# A minibinder against BgtE-40011 from Blumeria graminis

Target, BgtE-40011: MISRLSSLSIFLGLFISESAARYVCPSTKAFSDYMVGSRADEIYALGERLDSQRGGQSEYGGIKFIGSKDSGYFAFEGSFDPQEKSKIYRVQVVYSTKKTYLIEITHFRGGKTTNTCDGP

Starting binder: LEELERKAEELKREFEREFKKYEKKYEEEGGGDEELFQKILALNERFQEYYLQVKFLADASGGGSAEMRALLRRMKRTSRRMVRLIERFAAQ

Folding the sequences together gives this model.
Amino acid sequence: MISRLSSLSIFLGLFISESAARYVCPSTKAFSDYMVGSRADEIYALGERLDSQRGGQSEYGGIKFIGSKDSGYFAFEGSFDPQEKSKIYRVQVVYSTKKTYLIEITHFRGGKTTNTCDGP
Amino acid sequence: LEELERKAEELKREFEREFKKYEKKYEEEGGGDEELFQKILALNERFQEYYLQVKFLADASGGGSAEMRALLRRMKRTSRRMVRLIERFAAQ
């Protein structure tokens, strides 16, 4: 009969980082900071350029212009995987800080759900 | 923040009540009540809007207070549960 009379807790401080994935969505899909960040940078650059051209419209060139420059954001909805047609991703980029949010939109027969992904 | 928390809690409770009704009808009638399902979807969408608002406020204030961070953890759990419950029936 073998029994463990004691156990030693060893806290070896190796944190396993998920350095490749910074955004995790409810579908368990994960996206790197590079994937989401690259799209955010494109959205921001295009949004800034189009802002003077849109004449007050809230959407122009596929980009939504939300709120004021103090607290508002650019938003763009698009696919990250062209083979996954039911999943559309909205990237929101805050005008003033470039803080980026990722929202997963799942389309199904009879409706859709949206859910905010975890991010940095 | 207190108002956002109150509204989110109201939506969570309403979602739970309507979803129980939907589940019961689904089991008893062999199919979903479409009008009730659309109400459930709308409640989820409204909850997600409040969740994003709290998240935005926390980020704007350097990560938020301890109370705000605790609320975000609760809202994240609720958000995930609501979507999982919806998706269980949406796959039909």

All structures and binding effects described here come from prediction, not from measurement.

## Helix 2 and the target's Thr114 to Thr116

The first mutant carries p.Gln48Arg, and its baseline, the best design so far, is the starting binder. Gln48, in the binder's helix 2, lies against the target's Thr114 and Asn115 and hydrogen-bonds to the latter. Predicted affinity falls sharply, and the substitution is dropped. No reliable bound arrangement emerges; a long, charged arginine may fit poorly among these small, neutral polar residues.

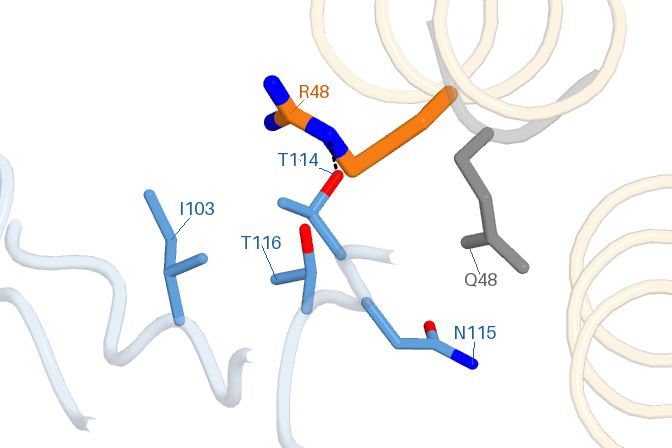
The p.Gln48Arg site beside the target's Thr114, Asn115 and Thr116, with the old side chain gray, the new one orange and target residues blue. Each close-up shows one of several predicted models, with close polar atoms joined by dashes; the text follows the consensus of the predictions, so the two can differ.

Next, p.Gln48Phe + p.Tyr51Arg replaces the same glutamine along with Tyr51, which rests on the target's Thr116. This binder is predicted to underperform the baseline badly and is set aside. Its placement is uncertain. Phenylalanine cannot make glutamine's hydrogen bond, and arginine lacks tyrosine's ring, so either could be responsible.

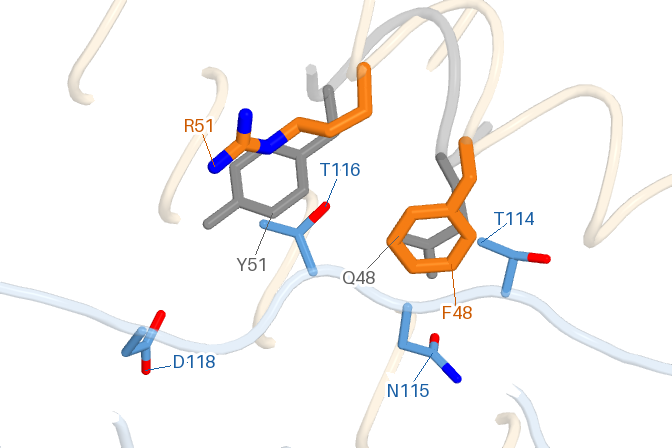
The p.Gln48Phe + p.Tyr51Arg sites with the target's Thr114, Asn115, Thr116 and Asp118.

## The ends of helix 2

Early in helix 2, p.Phe37Asn replaces a ring that meets the target's Phe108. It yields a binder expected to grip less firmly than the baseline, so Phe37 stays. The complex is poorly defined, but a small polar amide is probably a weak stand-in for contact between aromatic rings.

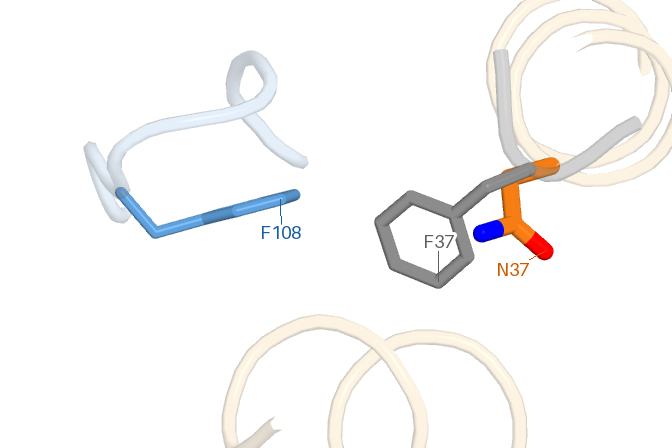
The p.Phe37Asn site with the target's Phe108.

At the other end, p.Asp59Glu lengthens a side chain that touches the target's Lys99 and hydrogen-bonds to its Tyr101. Predicted affinity is much lower, and Asp59 is retained. The mutant has no dependable docked structure. Since the charge is unchanged, geometry is the likely issue: an extra methylene may carry the carboxylate past its partner.

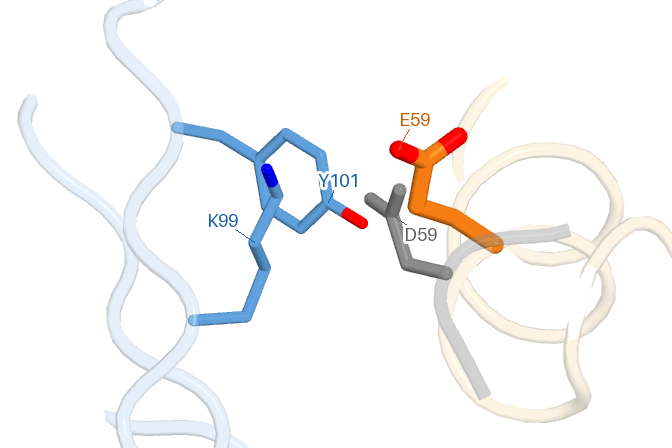
The p.Asp59Glu site with the target's Lys99 and Tyr101.

In p.Phe15Tyr + p.Phe56Gln, the helix 1 residue Phe15 has no lasting target contact, while Phe56 in helix 2 lies on the target's Val94 and Tyr101. Computed affinity falls, and neither substitution is kept. How this mutant docks is unclear. Losing a ring from a hydrophobic patch is a plausible cause, although Tyr15 might also disturb the binder's own fold.

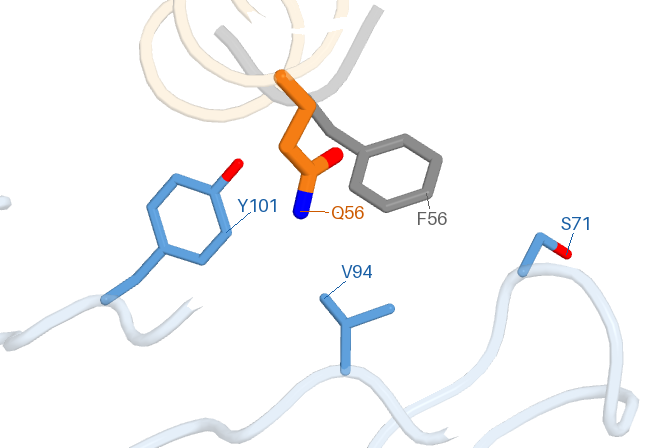
The p.Phe56Gln site with the target's Ser71, Val94 and Tyr101.

## The target's strands around Thr114 and Val94

The substitution p.Asn44Gln extends a helix 2 residue that only grazes the target's Thr113 and Thr114. The mutant is predicted to outbind the baseline and takes its place. Gln44 now lies against Thr113 and hydrogen-bonds to the backbone of Thr114, although the binder's Val83 loses contact with the target's Asn115. The added length apparently lets the amide reach a backbone group on the strand.

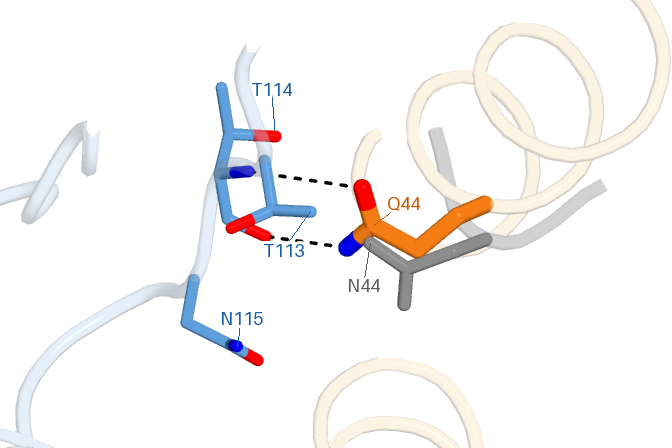
The p.Asn44Gln site with the target's Thr113, Thr114 and Asn115.

In this baseline, p.Phe56Asp + p.Ser79Thr alters Phe56, which touches the target's Val94, and Ser79 in helix 3, which hydrogen-bonds to the target's Asn115. The pair yields a far weaker modelled grip and is discarded. No trustworthy complex results. A carboxylate beside valine is probably costly, and threonine's methyl group could crowd the hydrogen bond, but the effects cannot be separated.

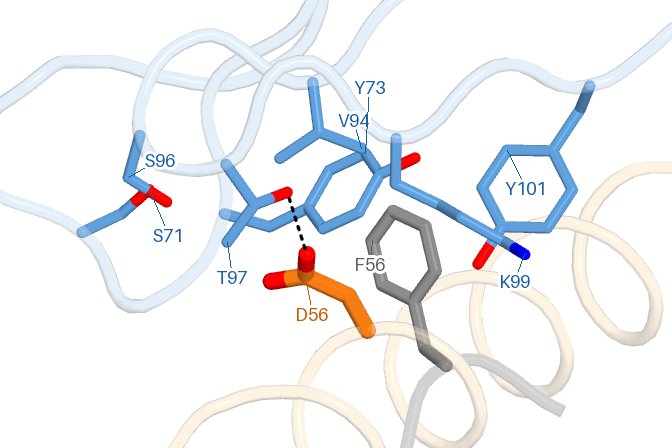
The p.Phe56Asp site with nearby target residues, including Val94, Lys99 and Tyr101.

With p.Phe56Tyr, the ring that meets the target's Val94 gains a hydroxyl. Predicted affinity is similar, so the baseline keeps Phe56. Tyr56 touches the target's Ser71, Val94 and Tyr101, while the binder's Gln48 loses its contact with Thr114 and its hydrogen bond to the Thr116 backbone. Gains and losses may cancel. Together with the glutamine and aspartate mutants, this suggests that position 56 prefers an aromatic ring.

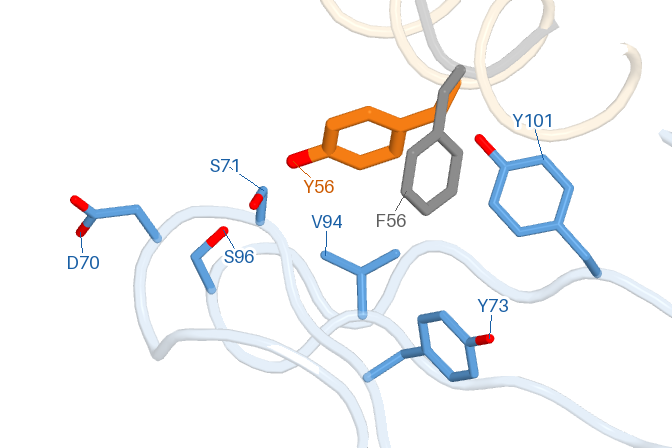
The p.Phe56Tyr site with nearby target residues, including Ser71, Val94 and Tyr101.

## The target's turn after Phe108, and a binder loop

The pair p.Leu41Lys + p.Val83Glu puts charges in place of Leu41 in helix 2, which contacts the target's Phe108, and Val83 in helix 3, which contacts its Thr113. Predicted affinity falls steeply, and both original residues stay. The binding mode is unresolved. Charged groups are costly to take out of water, which may explain the result at either site.

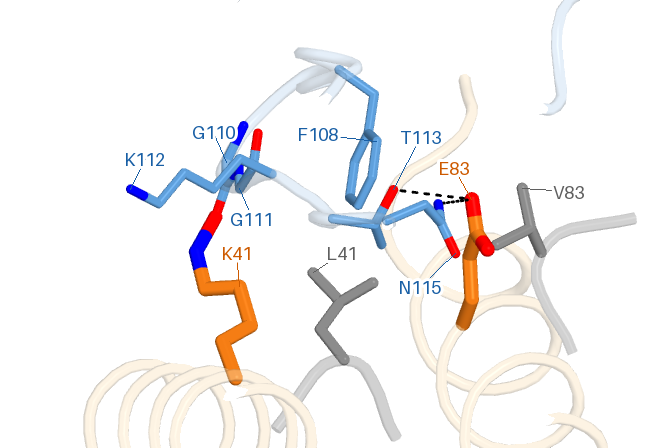
The p.Leu41Lys + p.Val83Glu sites with target residues including Phe108, Gly111, Thr113 and Asn115.

In the loop before helix 2, p.Gly31Glu replaces a glycine with no persistent target contact. This binder roughly matches the baseline in predicted binding and is not adopted. Glu31 also stays clear of the target, which probably explains why the added charge matters so little.

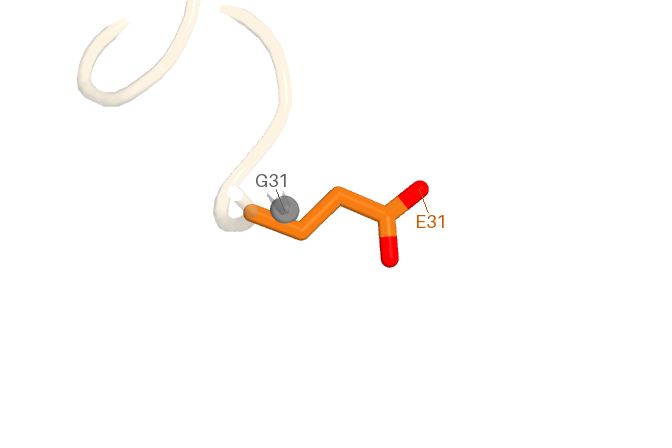
The p.Gly31Glu site, with no target residue near enough to be drawn.

## Helices 2 and 3 along the target's Thr113 to Asp118

In helix 3, p.Arg80Phe + p.Ile86Phe replaces Arg80, which lies against the target's Pro26, and Ile86, which lies against its Thr113. The resulting binder is expected to hold the target much less firmly and is rejected. Its position on the target is ill-defined. The substitutions remove a positive charge near the target's Asp118 and add bulk beside Thr113, and either could hurt.

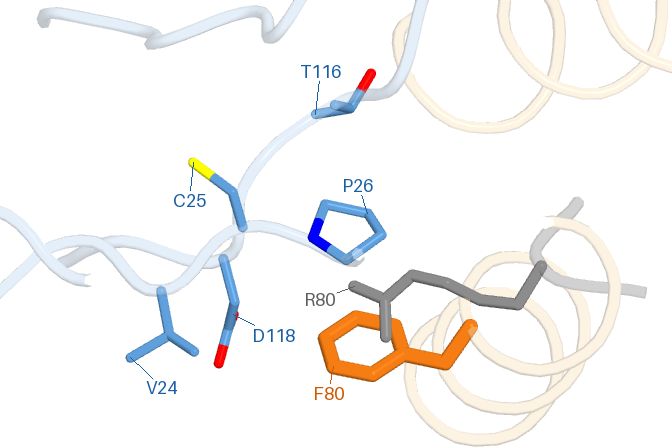
The p.Arg80Phe site with target residues including Pro26, Thr116 and Asp118.

The mutant p.Arg80Trp + p.Ile86Met changes the same neighbors of the target's Pro26 and Thr113. Computed affinity is far lower, and the baseline stands. Again no bound structure can be trusted. Tryptophan cannot form the salt bridge that Arg80 makes with the target's Asp118 in the starting design, but the longer methionine may share the blame.

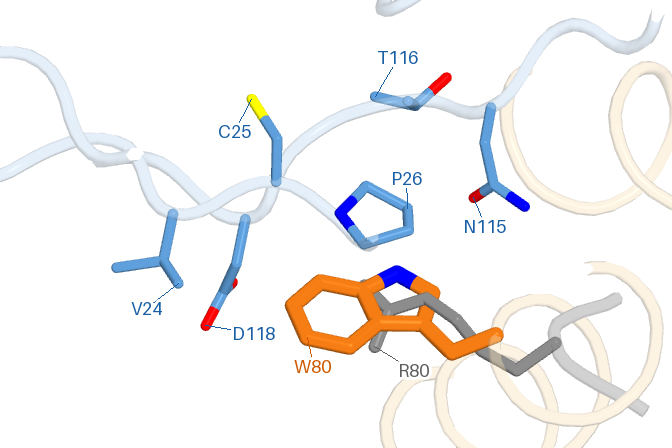
The p.Arg80Trp site with target residues including Pro26, Asn115, Thr116 and Asp118.

Now p.Gln48Arg is tried with Gln44 present. Here Gln48 touches the target's Thr114, Asn115 and Thr116, hydrogen-bonding to Asn115 and to both the side chain and backbone of Thr116. Predicted affinity falls sharply, so arginine is again dropped.

Arg48 still touches Thr114 and Asn115 and bonds to the Thr116 side chain, but gives up the other hydrogen bonds. The binder's Arg80 gains a bond to the Thr116 backbone. However, its Tyr51 loses contact with Thr116, its Asp59 no longer rests on Tyr101, and its Ser79 loses the bond to Asn115. An oversized side chain here seems to unsettle the wider interface.

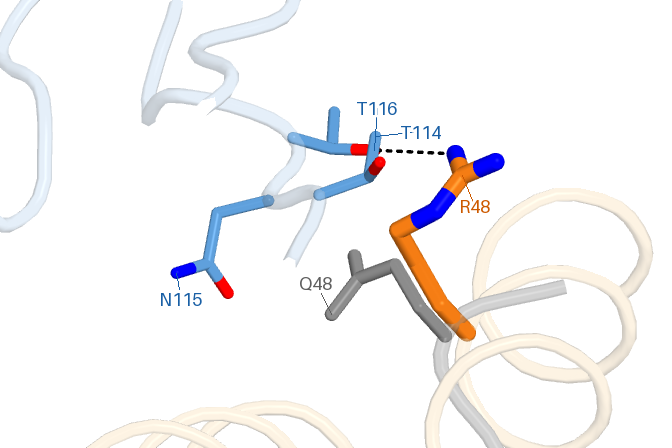
The p.Gln48Arg site in the Gln44 baseline, with the target's Thr114, Asn115 and Thr116.

On its own, p.Ile86Phe enlarges the helix 3 residue facing the target's Thr113. The mutant is predicted to underperform the baseline by a wide margin and is not kept. It cannot be placed reliably, and the likeliest explanation is too little room for a ring. This substitution could account for the earlier p.Arg80Phe + p.Ile86Phe result, leaving the cost of losing Arg80 uncertain.

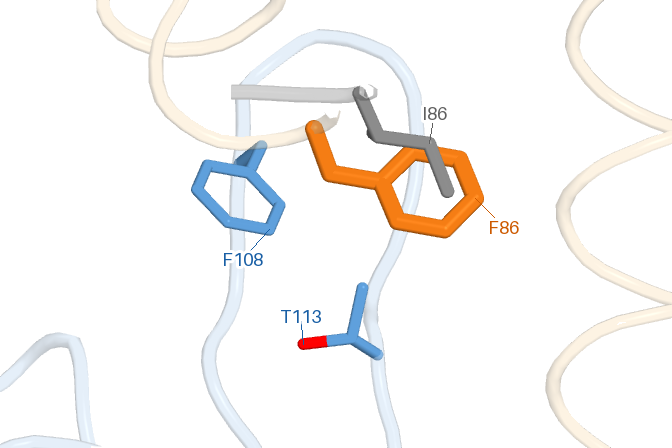
The p.Ile86Phe site with the target's Phe108 and Thr113.

The pair p.Gln48Asn + p.Glu87Gln shortens the amide that meets the target's Thr114 to Thr116 and neutralizes Glu87, a helix 3 residue without a stable target contact. It yields a binder predicted to grip more firmly, which becomes the baseline. Asn48 keeps the contacts with Thr114 and Asn115 and the hydrogen bonds to Thr116, though not the bond to Asn115. Gln87 brushes the target's Thr106 and Thr113. A compact amide may fit better, or removing the charge may help; neither is tested alone.

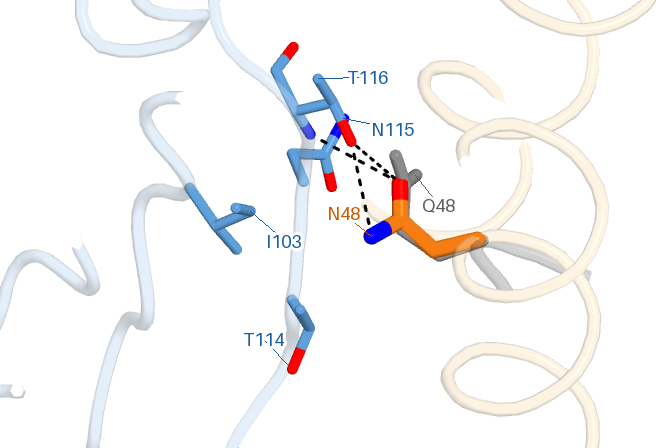
The p.Gln48Asn site with the target's Ile103, Thr114, Asn115 and Thr116.

In p.Glu34Asp + p.Ile86Ala, both side chains shrink. Glu34 in helix 2 only skims the target's Gly110, while Ile86 now touches its Phe108 and Thr113. Predicted affinity is higher, and both substitutions enter the baseline. Asp34 has no regular target contact, and Ala86 hardly reaches Thr113. Elsewhere, the binder's Gln44 gains contact with Thr113 and its Phe56 loses contact with Tyr101. The contacts do not clearly explain the gain. Less bulk at 86 may let the helices settle closer, consistent with the phenylalanine result, but Asp34 could also contribute.

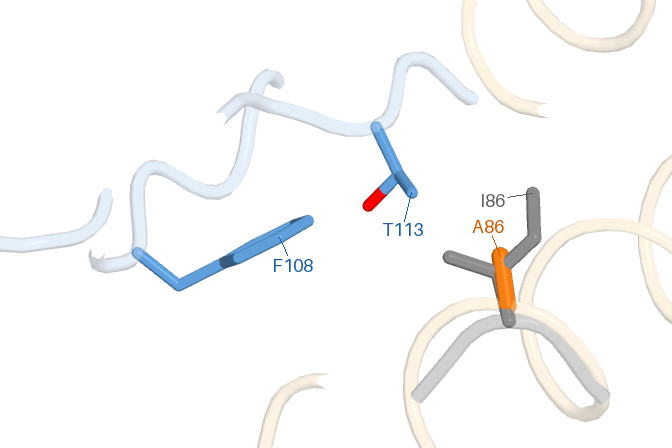
The p.Ile86Ala site with the target's Phe108 and Thr113.

## The middle of helix 2

The substitution p.Lys55Glu reverses the charge of a residue lying on the target's Tyr101. Predicted affinity falls, and Lys55 stays. Glu55 still touches Tyr101, so contacts alone do not explain the loss. A lysine may suit the electron-rich ring better, or glutamate may repel the binder's nearby Asp59.

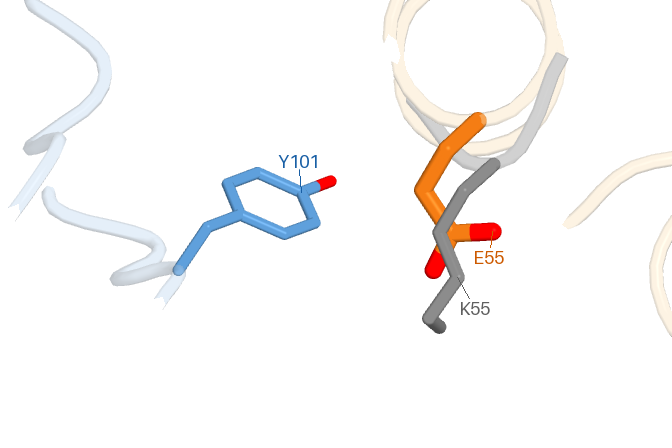
The p.Lys55Glu site with the target's Tyr101.

The pair p.Gln44Glu + p.Asn48His replaces Gln44, which touches the target's Thr113 and bonds to its Thr114 backbone, and Asn48, which touches Thr114 and Asn115 and bonds to Thr116. This binder is predicted to underperform the baseline and is not adopted. His48 preserves the asparagine's contacts and also reaches the target's Ile103. Glu44, however, only grazes Thr113 and Thr114, and its backbone bond is gone. A carboxylate cannot donate a hydrogen bond as an amide can, making Glu44 the likelier cause, although histidine's bulk may also count.

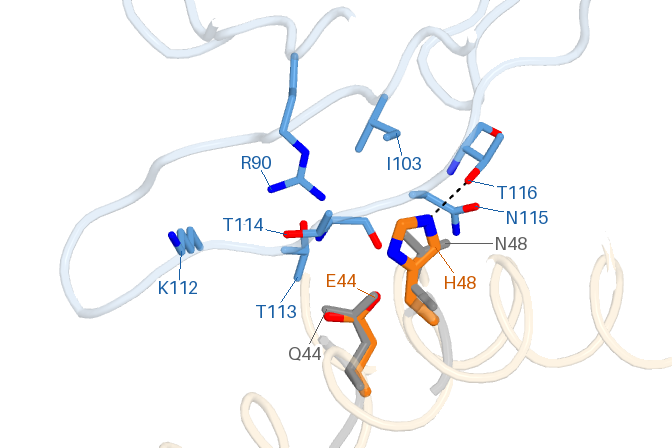
The p.Gln44Glu + p.Asn48His sites with target residues including Ile103, Thr113, Thr114 and Thr116.

## The whole interface

The best design carries p.Glu34Asp + p.Asn44Gln + p.Gln48Asn + p.Ile86Ala + p.Glu87Gln. It is predicted to bind far better than the starting binder, with a confidently modelled interface.

Final binder: LEELERKAEELKREFEREFKKYEKKYEEEGGGDDELFQKILALQERFNEYYLQVKFLADASGGGSAEMRALLRRMKRTSRRMVRLAQRFAAQ

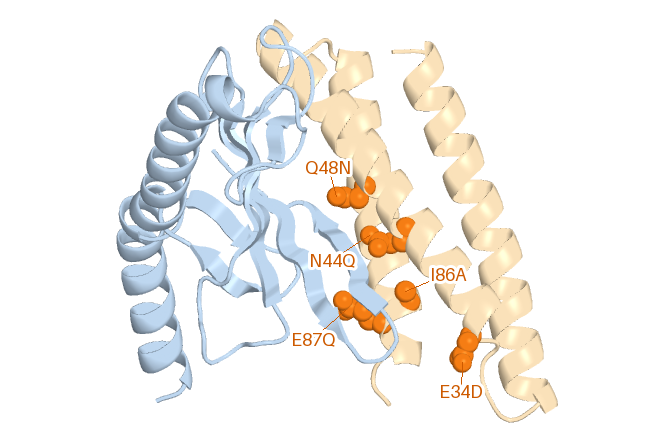
The final complex, with the target pale blue, the binder pale orange and the side chains that differ from the start as orange spheres.

Along the target's Thr113 to Thr116, the predictions favor neutral polar side chains of the right length. The binder's Gln44 bonds to the Thr114 backbone, Asn48 to Thr116, Ser79 to Asn115 and, in the final model, Gln87 to Thr113. Tyr51 and Val83 add packing against this strand.

On either side, they favor keeping hydrophobic cover. The binder's Phe37, Leu41 and Ala90 meet the target's Phe108, Leu52 meets Tyr101 and Ile103, and phenylalanine or tyrosine at 56 covers Val94. The best design also retains Lys55 and the short Asp59 at the target's Tyr101, Lys76 and Arg80 in salt bridges with Asp118, and Gln38 bonded to the Gly110 backbone, though of these only Lys55 and Asp59 are tested singly.

The clearest things to avoid, according to the predictions, are arginine at binder position 48, phenylalanine at 86, asparagine at 37, and glutamate at 55 or 59. Paired substitutions also caution against charge at 41, 44, 56 or 83. Overall, the predictions favor hydrophobic contacts flanking well-placed amides, with little bulk at position 86.